Q: What surface does this small binder cover on its target, the bacterial Pathogenicity locus protein?

The target sequence is MAFSSNEKELLRTVKGVGPKVIARLEELGFSGFEELAEADARDITKAISEELGASCWRNSPMARAAIEGAIRLAQEKSEGKGS

The starting binder is SVEGMTDEEVAAYVVDFVNFQYDFSGEEKDHKEALALVKKLGPAQNKEVAKYGMRAHAELAKQHEKASSNEEVAAIFAKSLQDHIAFVKKVLAQ

Predicted starting complex, target first:
Amino acid sequence: MAFSSNEKELLRTVKGVGPKVIARLEELGFSGFEELAEADARDITKAISEELGASCWRNSPMARAAIEGAIRLAQEKSEGKGS
Amino acid sequence: SVEGMTDEEVAAYVVDFVNFQYDFSGEEKDHKEALALVKKLGPAQNKEVAKYGMRAHAELAKQHEKASSNEEVAAIFAKSLQDHIAFVKKVLAQ
Repeated sequence: MAFSSNEKELLRTVKGVGPKVIARLEELGFSGFEELAEADARDITKAISEELGASCWRNSPMARAAIEGAIRLAQEKSEGKGS
Repeated sequence: SVEGMTDEEVAAYVVDFVNFQYDFSGEEKDHKEALALVKKLGPAQNKEVAKYGMRAHAELAKQHEKASSNEEVAAIFAKSLQDHIAFVKKVLAQ
């Protein structure tokens, strides 16, 4: 499952969210902003660290900030999607 | 700090930081080079490189606060990975 091209384009505007970070989110099973908007950044960075067998993702304020920014974007776009 | 870590945990951290630098830079060629180089490190060298990595991670956090775009973030991580490679080469040459 994967984000749409439009969602990926929007995600890439978030500081620290590049193609590899987006791929990590997809590997965890995220495929849309409605799902991402409900997530907790600490859970995501911990899950990435567990998947890699590593500690930097769960311990880094930079990784946390990138995922928090992605979640905020998803929340904004989900709330703004009524017309 | 590396105090209290097993040799295996220290070696794992060295590889972990290389992978982390790759995840935020996307520098595939440097990533492959760094992984090949860190495999050559012995336990004492791994401790030296891991101490470097912890300082470099703190430095990245400071640079990251000043960065305002994805291009800037990718650049600081790419630079960090290049500097890491240079440090590992220096350690291996000792």

A: It covers two neighbouring patches. One runs from the target's Arg12 to Arg24, mixing basic side chains with a glycine-rich loop. The other, around Cys56, Trp57 and Met62, is largely nonpolar. All structures and binding effects here are computed estimates that experiments would have to confirm.

Q: Take the starting binder as the baseline. What do F20L, Y22W, F24I and N70D do together?

A: In the binder's first helix, Phe20 rests on the target's Cys56, Trp57, Ser60 and Ala63, Tyr22 on Lys20, and Phe24 on Gly16, Val21, Trp57 and Ala63. In its fourth, Asn70 hydrogen-bonds to the target backbone at Arg12, Gly16 and Val17. Computed binding goes down sharply, and no reliable complex emerges. Lost aromatic packing is plausible, but no mutation is isolated.

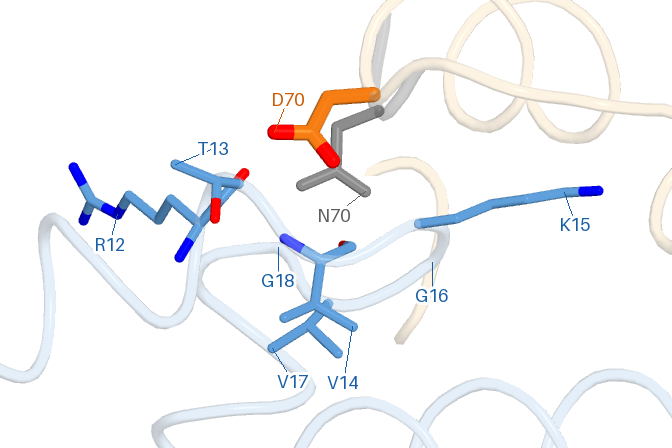
N70D overlaid on the earlier pose near target Arg12 to Gly18, with the old side chain gray, the new one orange and the target blue. The close-ups each come from a single predicted structure, whose polar contacts are dashed; the text counts only contacts that most of the models share.

Q: What about G26D?

A: The binder's Gly26 sits in a loop with no lasting target contact. Computed binding stays about level, so the baseline stands. The aspartate reaches the target's Lys20, but touching an opposite charge apparently adds little here.

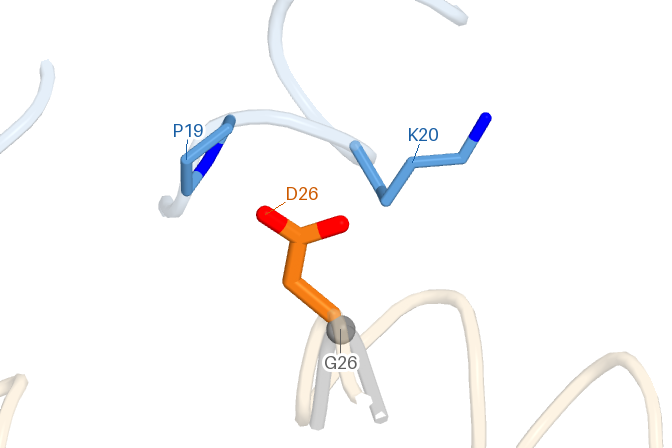
G26D beside target Pro19 and Lys20.

Q: And F17W, H64Q, A67S and N70L?

A: The binder's Phe17 touches target Cys56. His64, in its third helix, contacts Lys15 and Met62, and both it and loop residue Ala67 make backbone hydrogen bonds with Lys15. Asn70 bonds to the target's glycine-rich loop. Computed binding hardly moves, and the mutant is set aside. The Cys56 contact and Lys15 bonds survive, Gln64 bonds to the backbone of Met62, and Leu70 swaps hydrogen bonds for packing. These positions may be tolerant, or gains and losses may cancel.

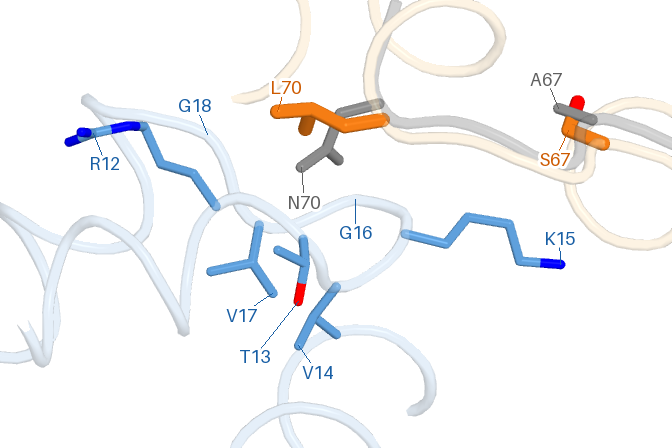
N70L and A67S along target Arg12 to Gly18.

Q: How does F24V with E65D fare?

A: The binder's Phe24 spans both target patches, while its Glu65 only grazes Lys15. Computed binding goes down steeply, with no dependable placement of the binder. Valine's short reach is the likelier cause, though the mutations are not separated.

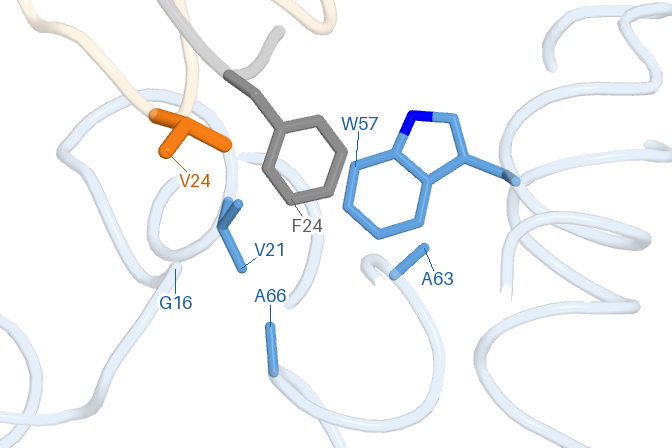
F24V among target Gly16, Val21, Trp57, Ala63 and Ala66.

Q: Suppose the only mutation is F20I.

A: The binder's Phe20 lies against the target's Cys56, Trp57, Ser60 and Ala63. With isoleucine, computed binding goes far down and the pose becomes uncertain. Being hydrophobic seems insufficient, as a branched chain cannot supply a ring's broad, flat face.

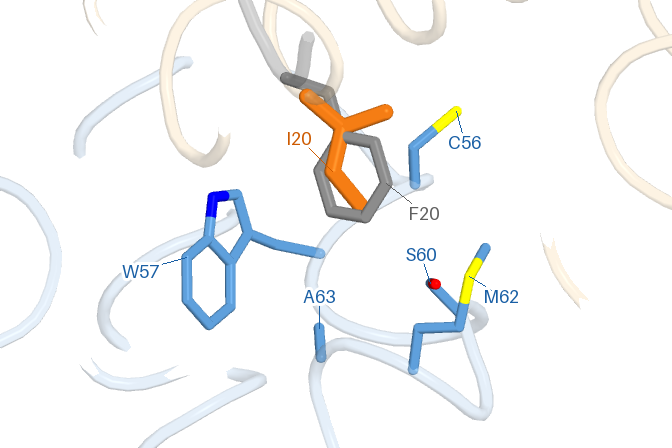
F20I near target Cys56, Trp57, Ser60 and Ala63.

Q: And F20L by itself?

A: It replaces the same ring beside target Trp57. Computed binding goes down, though less severely, and the pose is again unreliable. Leucine generally suits helices better than isoleucine, which may soften the loss, but it still lacks the ring.

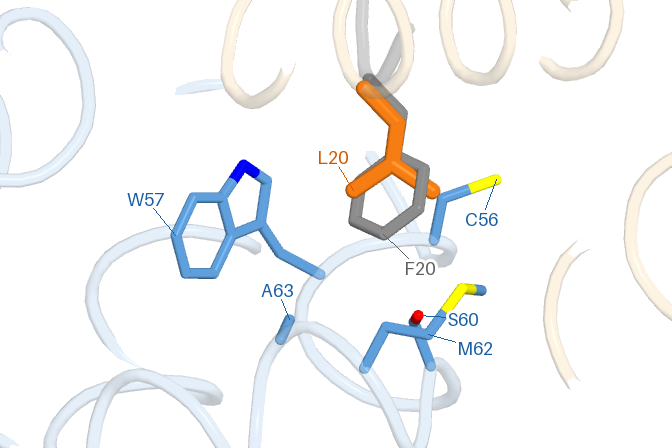
F20L near target Cys56, Trp57, Ser60 and Ala63.

Q: What does F24I do alone?

A: The binder's Phe24 nestles among target Gly16, Val21, Trp57 and Ala63. Computed binding goes down heavily, leaving no trustworthy pose. Isoleucine probably underfills this space, and it could by itself account for the drop in the first mutant.

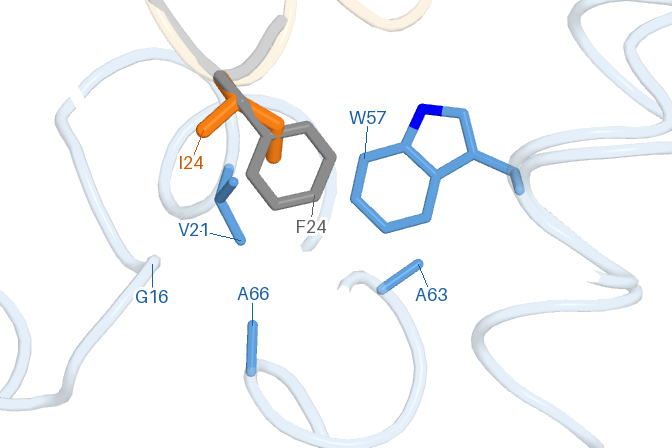
F24I among target Gly16, Val21, Trp57 and Ala63.

Q: What if G26D is paired with N70E?

A: The binder's Gly26 has no steady partner, and Asn70 bonds to the target backbone at Arg12, Gly16 and Val17. Computed binding goes up, making this the new baseline. Asp26 touches the target's Lys20, while Glu70 lies against Val17 and Gly18 without the old bonds. Since G26D alone was neutral, N70E probably matters, alone or in combination. An acid may suit this basic region, although no salt bridge appears.

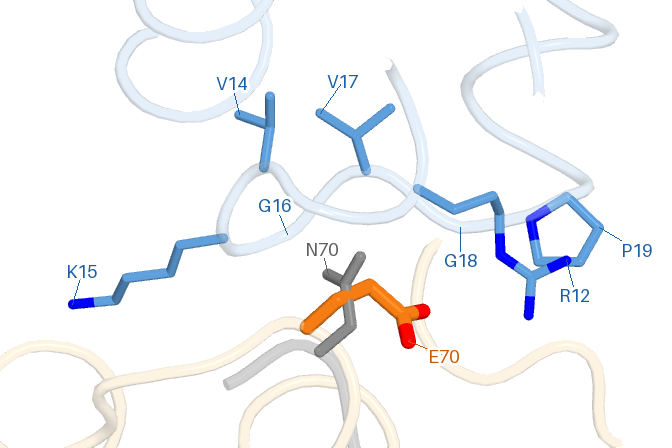
N70E beside target Arg12, Val17 and Gly18.

Q: On that baseline, what does D16I do?

A: In the binder's first helix, Asp16 touches target Ala54 and Cys56 and hydrogen-bonds to Ser55 and the backbone of Ser55 and Cys56. The mutation sends computed binding far down. Isoleucine keeps the packing but cannot make those bonds, which suggests they are this position's main contribution.

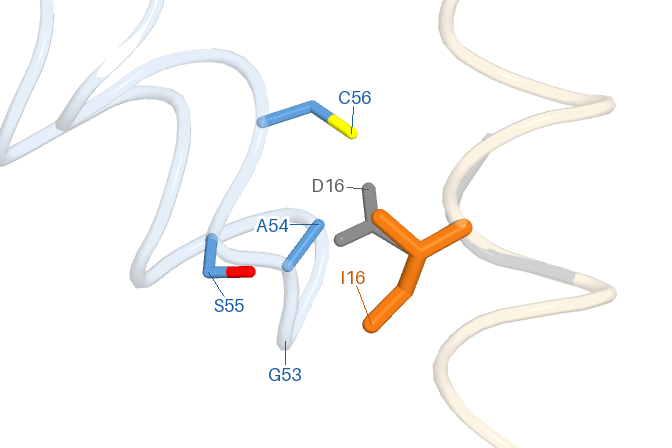
D16I against target Ala54, Ser55 and Cys56.

Q: How about F20S?

A: The binder's Phe20 covers the target surface around Cys56 and Trp57. Computed binding goes down sharply, and the binder has no well-defined position. A small polar serine presumably leaves that surface bare.

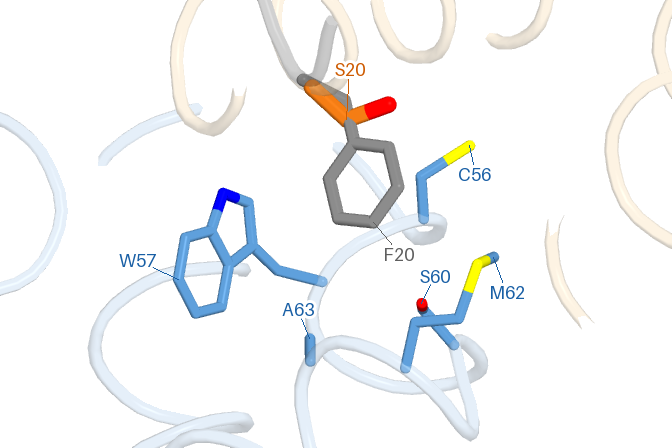
F20S near target Cys56, Trp57 and Ala63.

Q: And F24Y?

A: This adds a hydroxyl to the binder ring that meets target Gly16, Val21, Trp57 and Ala63. Down goes computed binding, by a wide margin, with no credible pose. The site may be too tight or too nonpolar for a hydroxyl, so aromatic character alone is not enough.

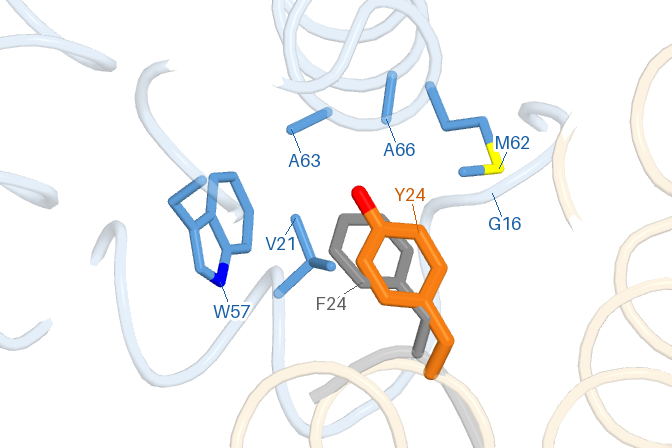
F24Y among target Gly16, Val21, Trp57 and Ala63.

Q: What happens with D16E and F17Y?

A: The binder's Asp16 bonds to target Ser55 and Cys56, and Phe17 leans on Cys56. Computed binding goes down. Glu16 preserves the hydrogen bonds, but Tyr17 only brushes Cys56, and the binder's His57 loses its packing against target Ser60. A small shift in fit may be responsible, and either mutation could cause it.

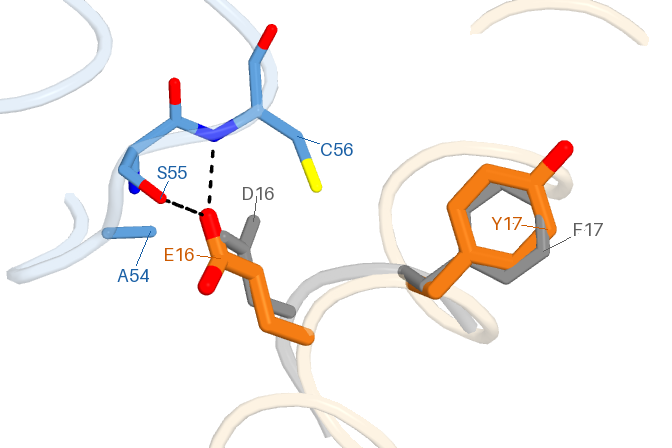
D16E and F17Y beside target Ala54, Ser55 and Cys56.

Q: What about H64F?

A: The binder's His64 sits against target Lys15 and Met62, with a backbone hydrogen bond to Lys15. Computed binding goes up, and the mutation joins the baseline. Phenylalanine keeps those contacts and also reaches the target's Ala65. A larger, less polar ring probably suits methionine, alanine and the hydrocarbon stem of lysine.

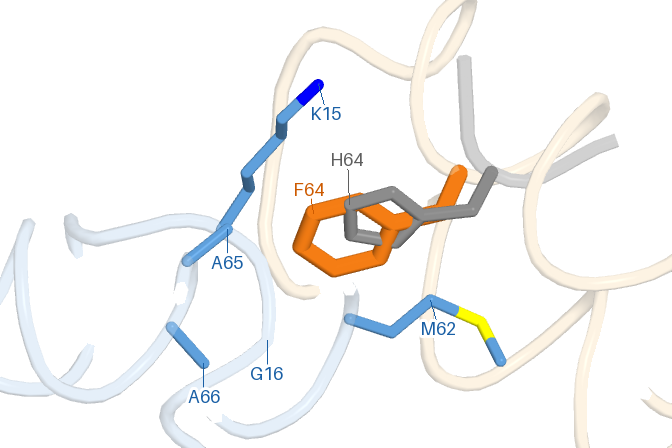
H64F among target Lys15, Met62, Ala65 and Ala66.

Q: And the combination F20H, F24I, A61N and V73T?

A: The binder's Phe20 and Phe24 flank target Trp57, its Ala61 touches Met62, and its Val73, in the fourth helix, meets Lys15 and Gly16. Computed binding goes down a long way. His20 keeps only Cys56 and Trp57, Ile24 shifts to Met62, Asn61 moves to Pro61, and Thr73 makes only glancing contact. The binder's Asp16 also loses its bonds to target Ser55. The interface appears to slip, and F24I, damaging alone, may be enough to explain it.

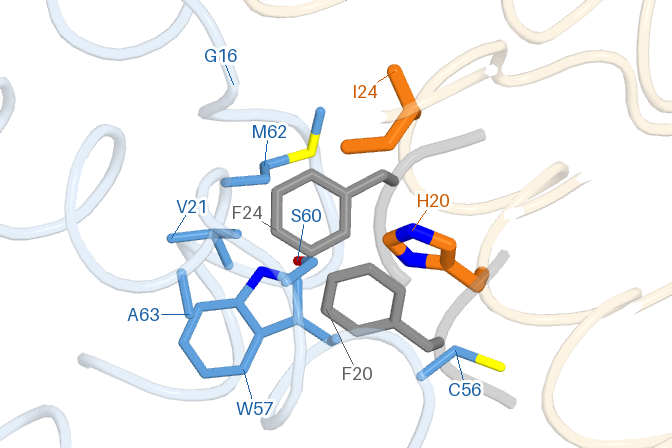
F20H and F24I near target Val21, Cys56, Trp57 and Met62.

Q: What comes of D26Y, L60A, E70D and F77M?

A: The binder's Asp26 touches target Lys20, Glu70 lies on Val17 and Gly18, and Leu60 and Phe77 both contact Met62. Here computed binding goes up, and all four enter the baseline. Tyr26 settles on the target's Pro19, while Asp70 touches Val17 and hydrogen-bonds to the backbone of Gly18. Met77 keeps Met62, which Ala60 scarcely reaches. The binder's Phe20 now meets Met62 as its His57 and Ala61 draw away, and its Tyr13 gains Cys56. Ring-on-proline packing, the new bond or a better fit around Met62 could each help, but none can be credited alone.

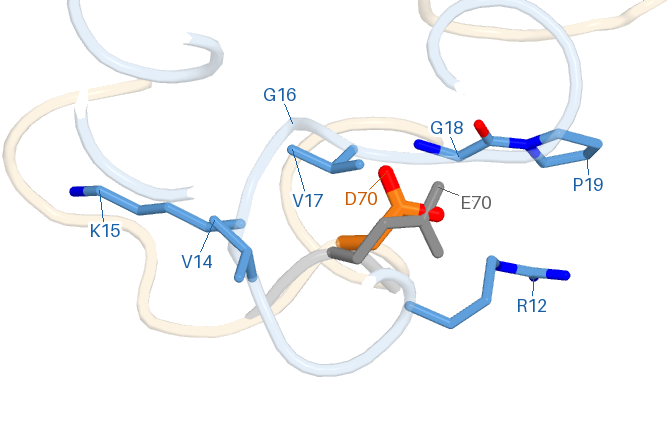
E70D beside target Val17, Gly18 and Pro19.

Q: What does V73W do to that design?

A: The binder's Val73 fits against target Lys15 and Gly16. Computed binding goes down steeply. Tryptophan touches Gly16 and Met62, but the binder's Phe24 and Met77 lose Met62, and its Glu65 loses a backbone bond to Lys15. The bulky ring seems to displace its neighbours.

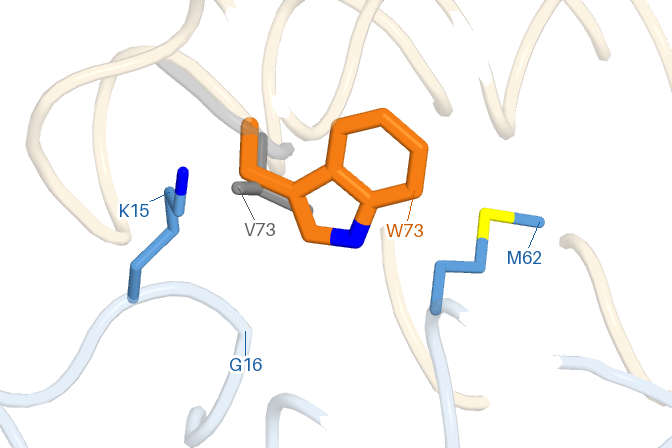
V73W among target Lys15, Gly16 and Met62.

Q: How do D23P, A61G, F64A and M77F fare?

A: The binder's Asp23 forms a salt bridge with target Arg24 and a hydrogen bond with Trp57. Its Ala61 skims Pro61 and Met62, Phe64 covers Lys15, Met62, Ala65 and Ala66, and Met77 touches Met62. Computed binding goes far down, and no convincing complex forms. Proline and glycine can destabilize helices, and both polar bonds and a ring are removed, so several causes are possible.

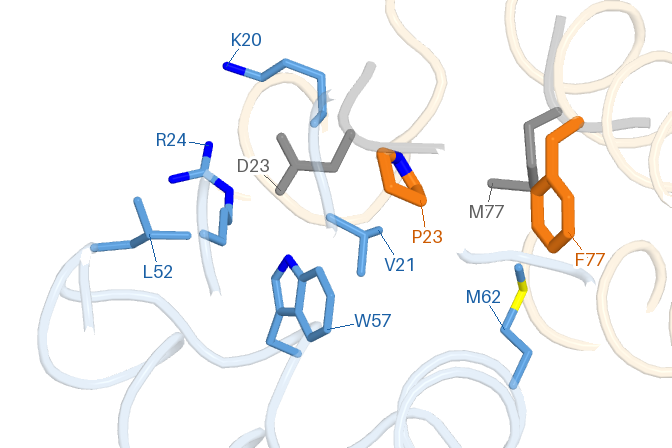
D23P and M77F overlaid on the earlier pose near target Arg24, Trp57 and Met62.

Q: And Y13H, F20A, E65V and M77D?

A: The binder's Tyr13 touches target Cys56, Phe20 stretches from Cys56 to Ala63, Glu65 has a backbone bond with Lys15, and Met77 meets Met62. The result is that computed binding goes down sharply, with the pose unresolved. Losing Phe20 fits the earlier single mutants, and a charge beside Met62 may add to the cost, though neither is isolated here.

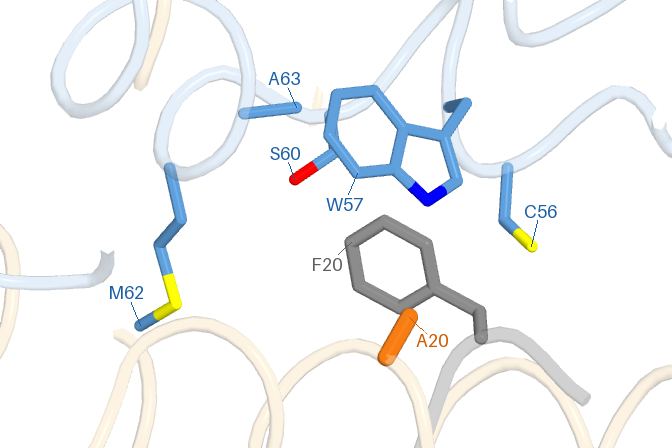
F20A near target Cys56, Trp57, Met62 and Ala63.

Q: Which design is best overall?

A: The one carrying G26Y, L60A, H64F, N70D and F77M relative to the start. Its computed binding is far higher, and its interface is predicted with confidence.

Its sequence is SVEGMTDEEVAAYVVDFVNFQYDFSYEEKDHKEALALVKKLGPAQNKEVAKYGMRAHAEAAKQFEKASSDEEVAAIMAKSLQDHIAFVKKVLAQ

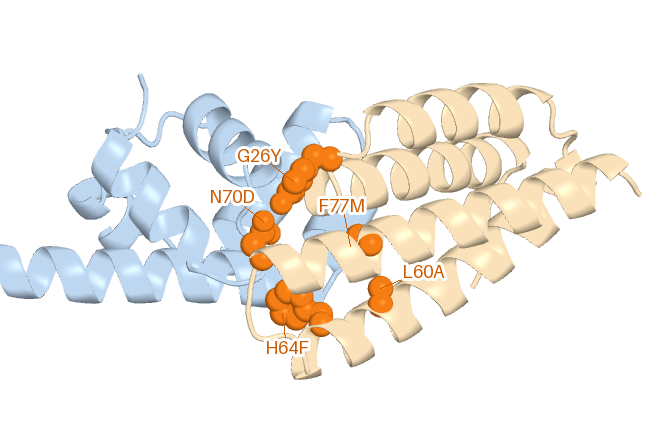
The final complex, with the target pale blue, the binder pale orange and side chains that differ from the start as orange spheres.

Q: What does this target want from a binder?

A: The predictions favor phenylalanine at binder positions 20 and 24, around the target's Trp57, and a hydrogen-bonding aspartate at binder position 16, facing Ser55 and Cys56. They also favor phenylalanine at binder position 64, beside target Lys15 and Met62, and probably an acid at 70, by the glycine-rich loop. The binder's Asp23, paired with target Arg24, looks worth keeping, as do its Tyr26, Ala60 and Met77, though none is tested alone. On the binder, the predictions argue against smaller or aliphatic residues at 20 and 24, a hydroxyl on ring 24, a nonpolar residue at 16, and a bulky ring in place of the compact Val73.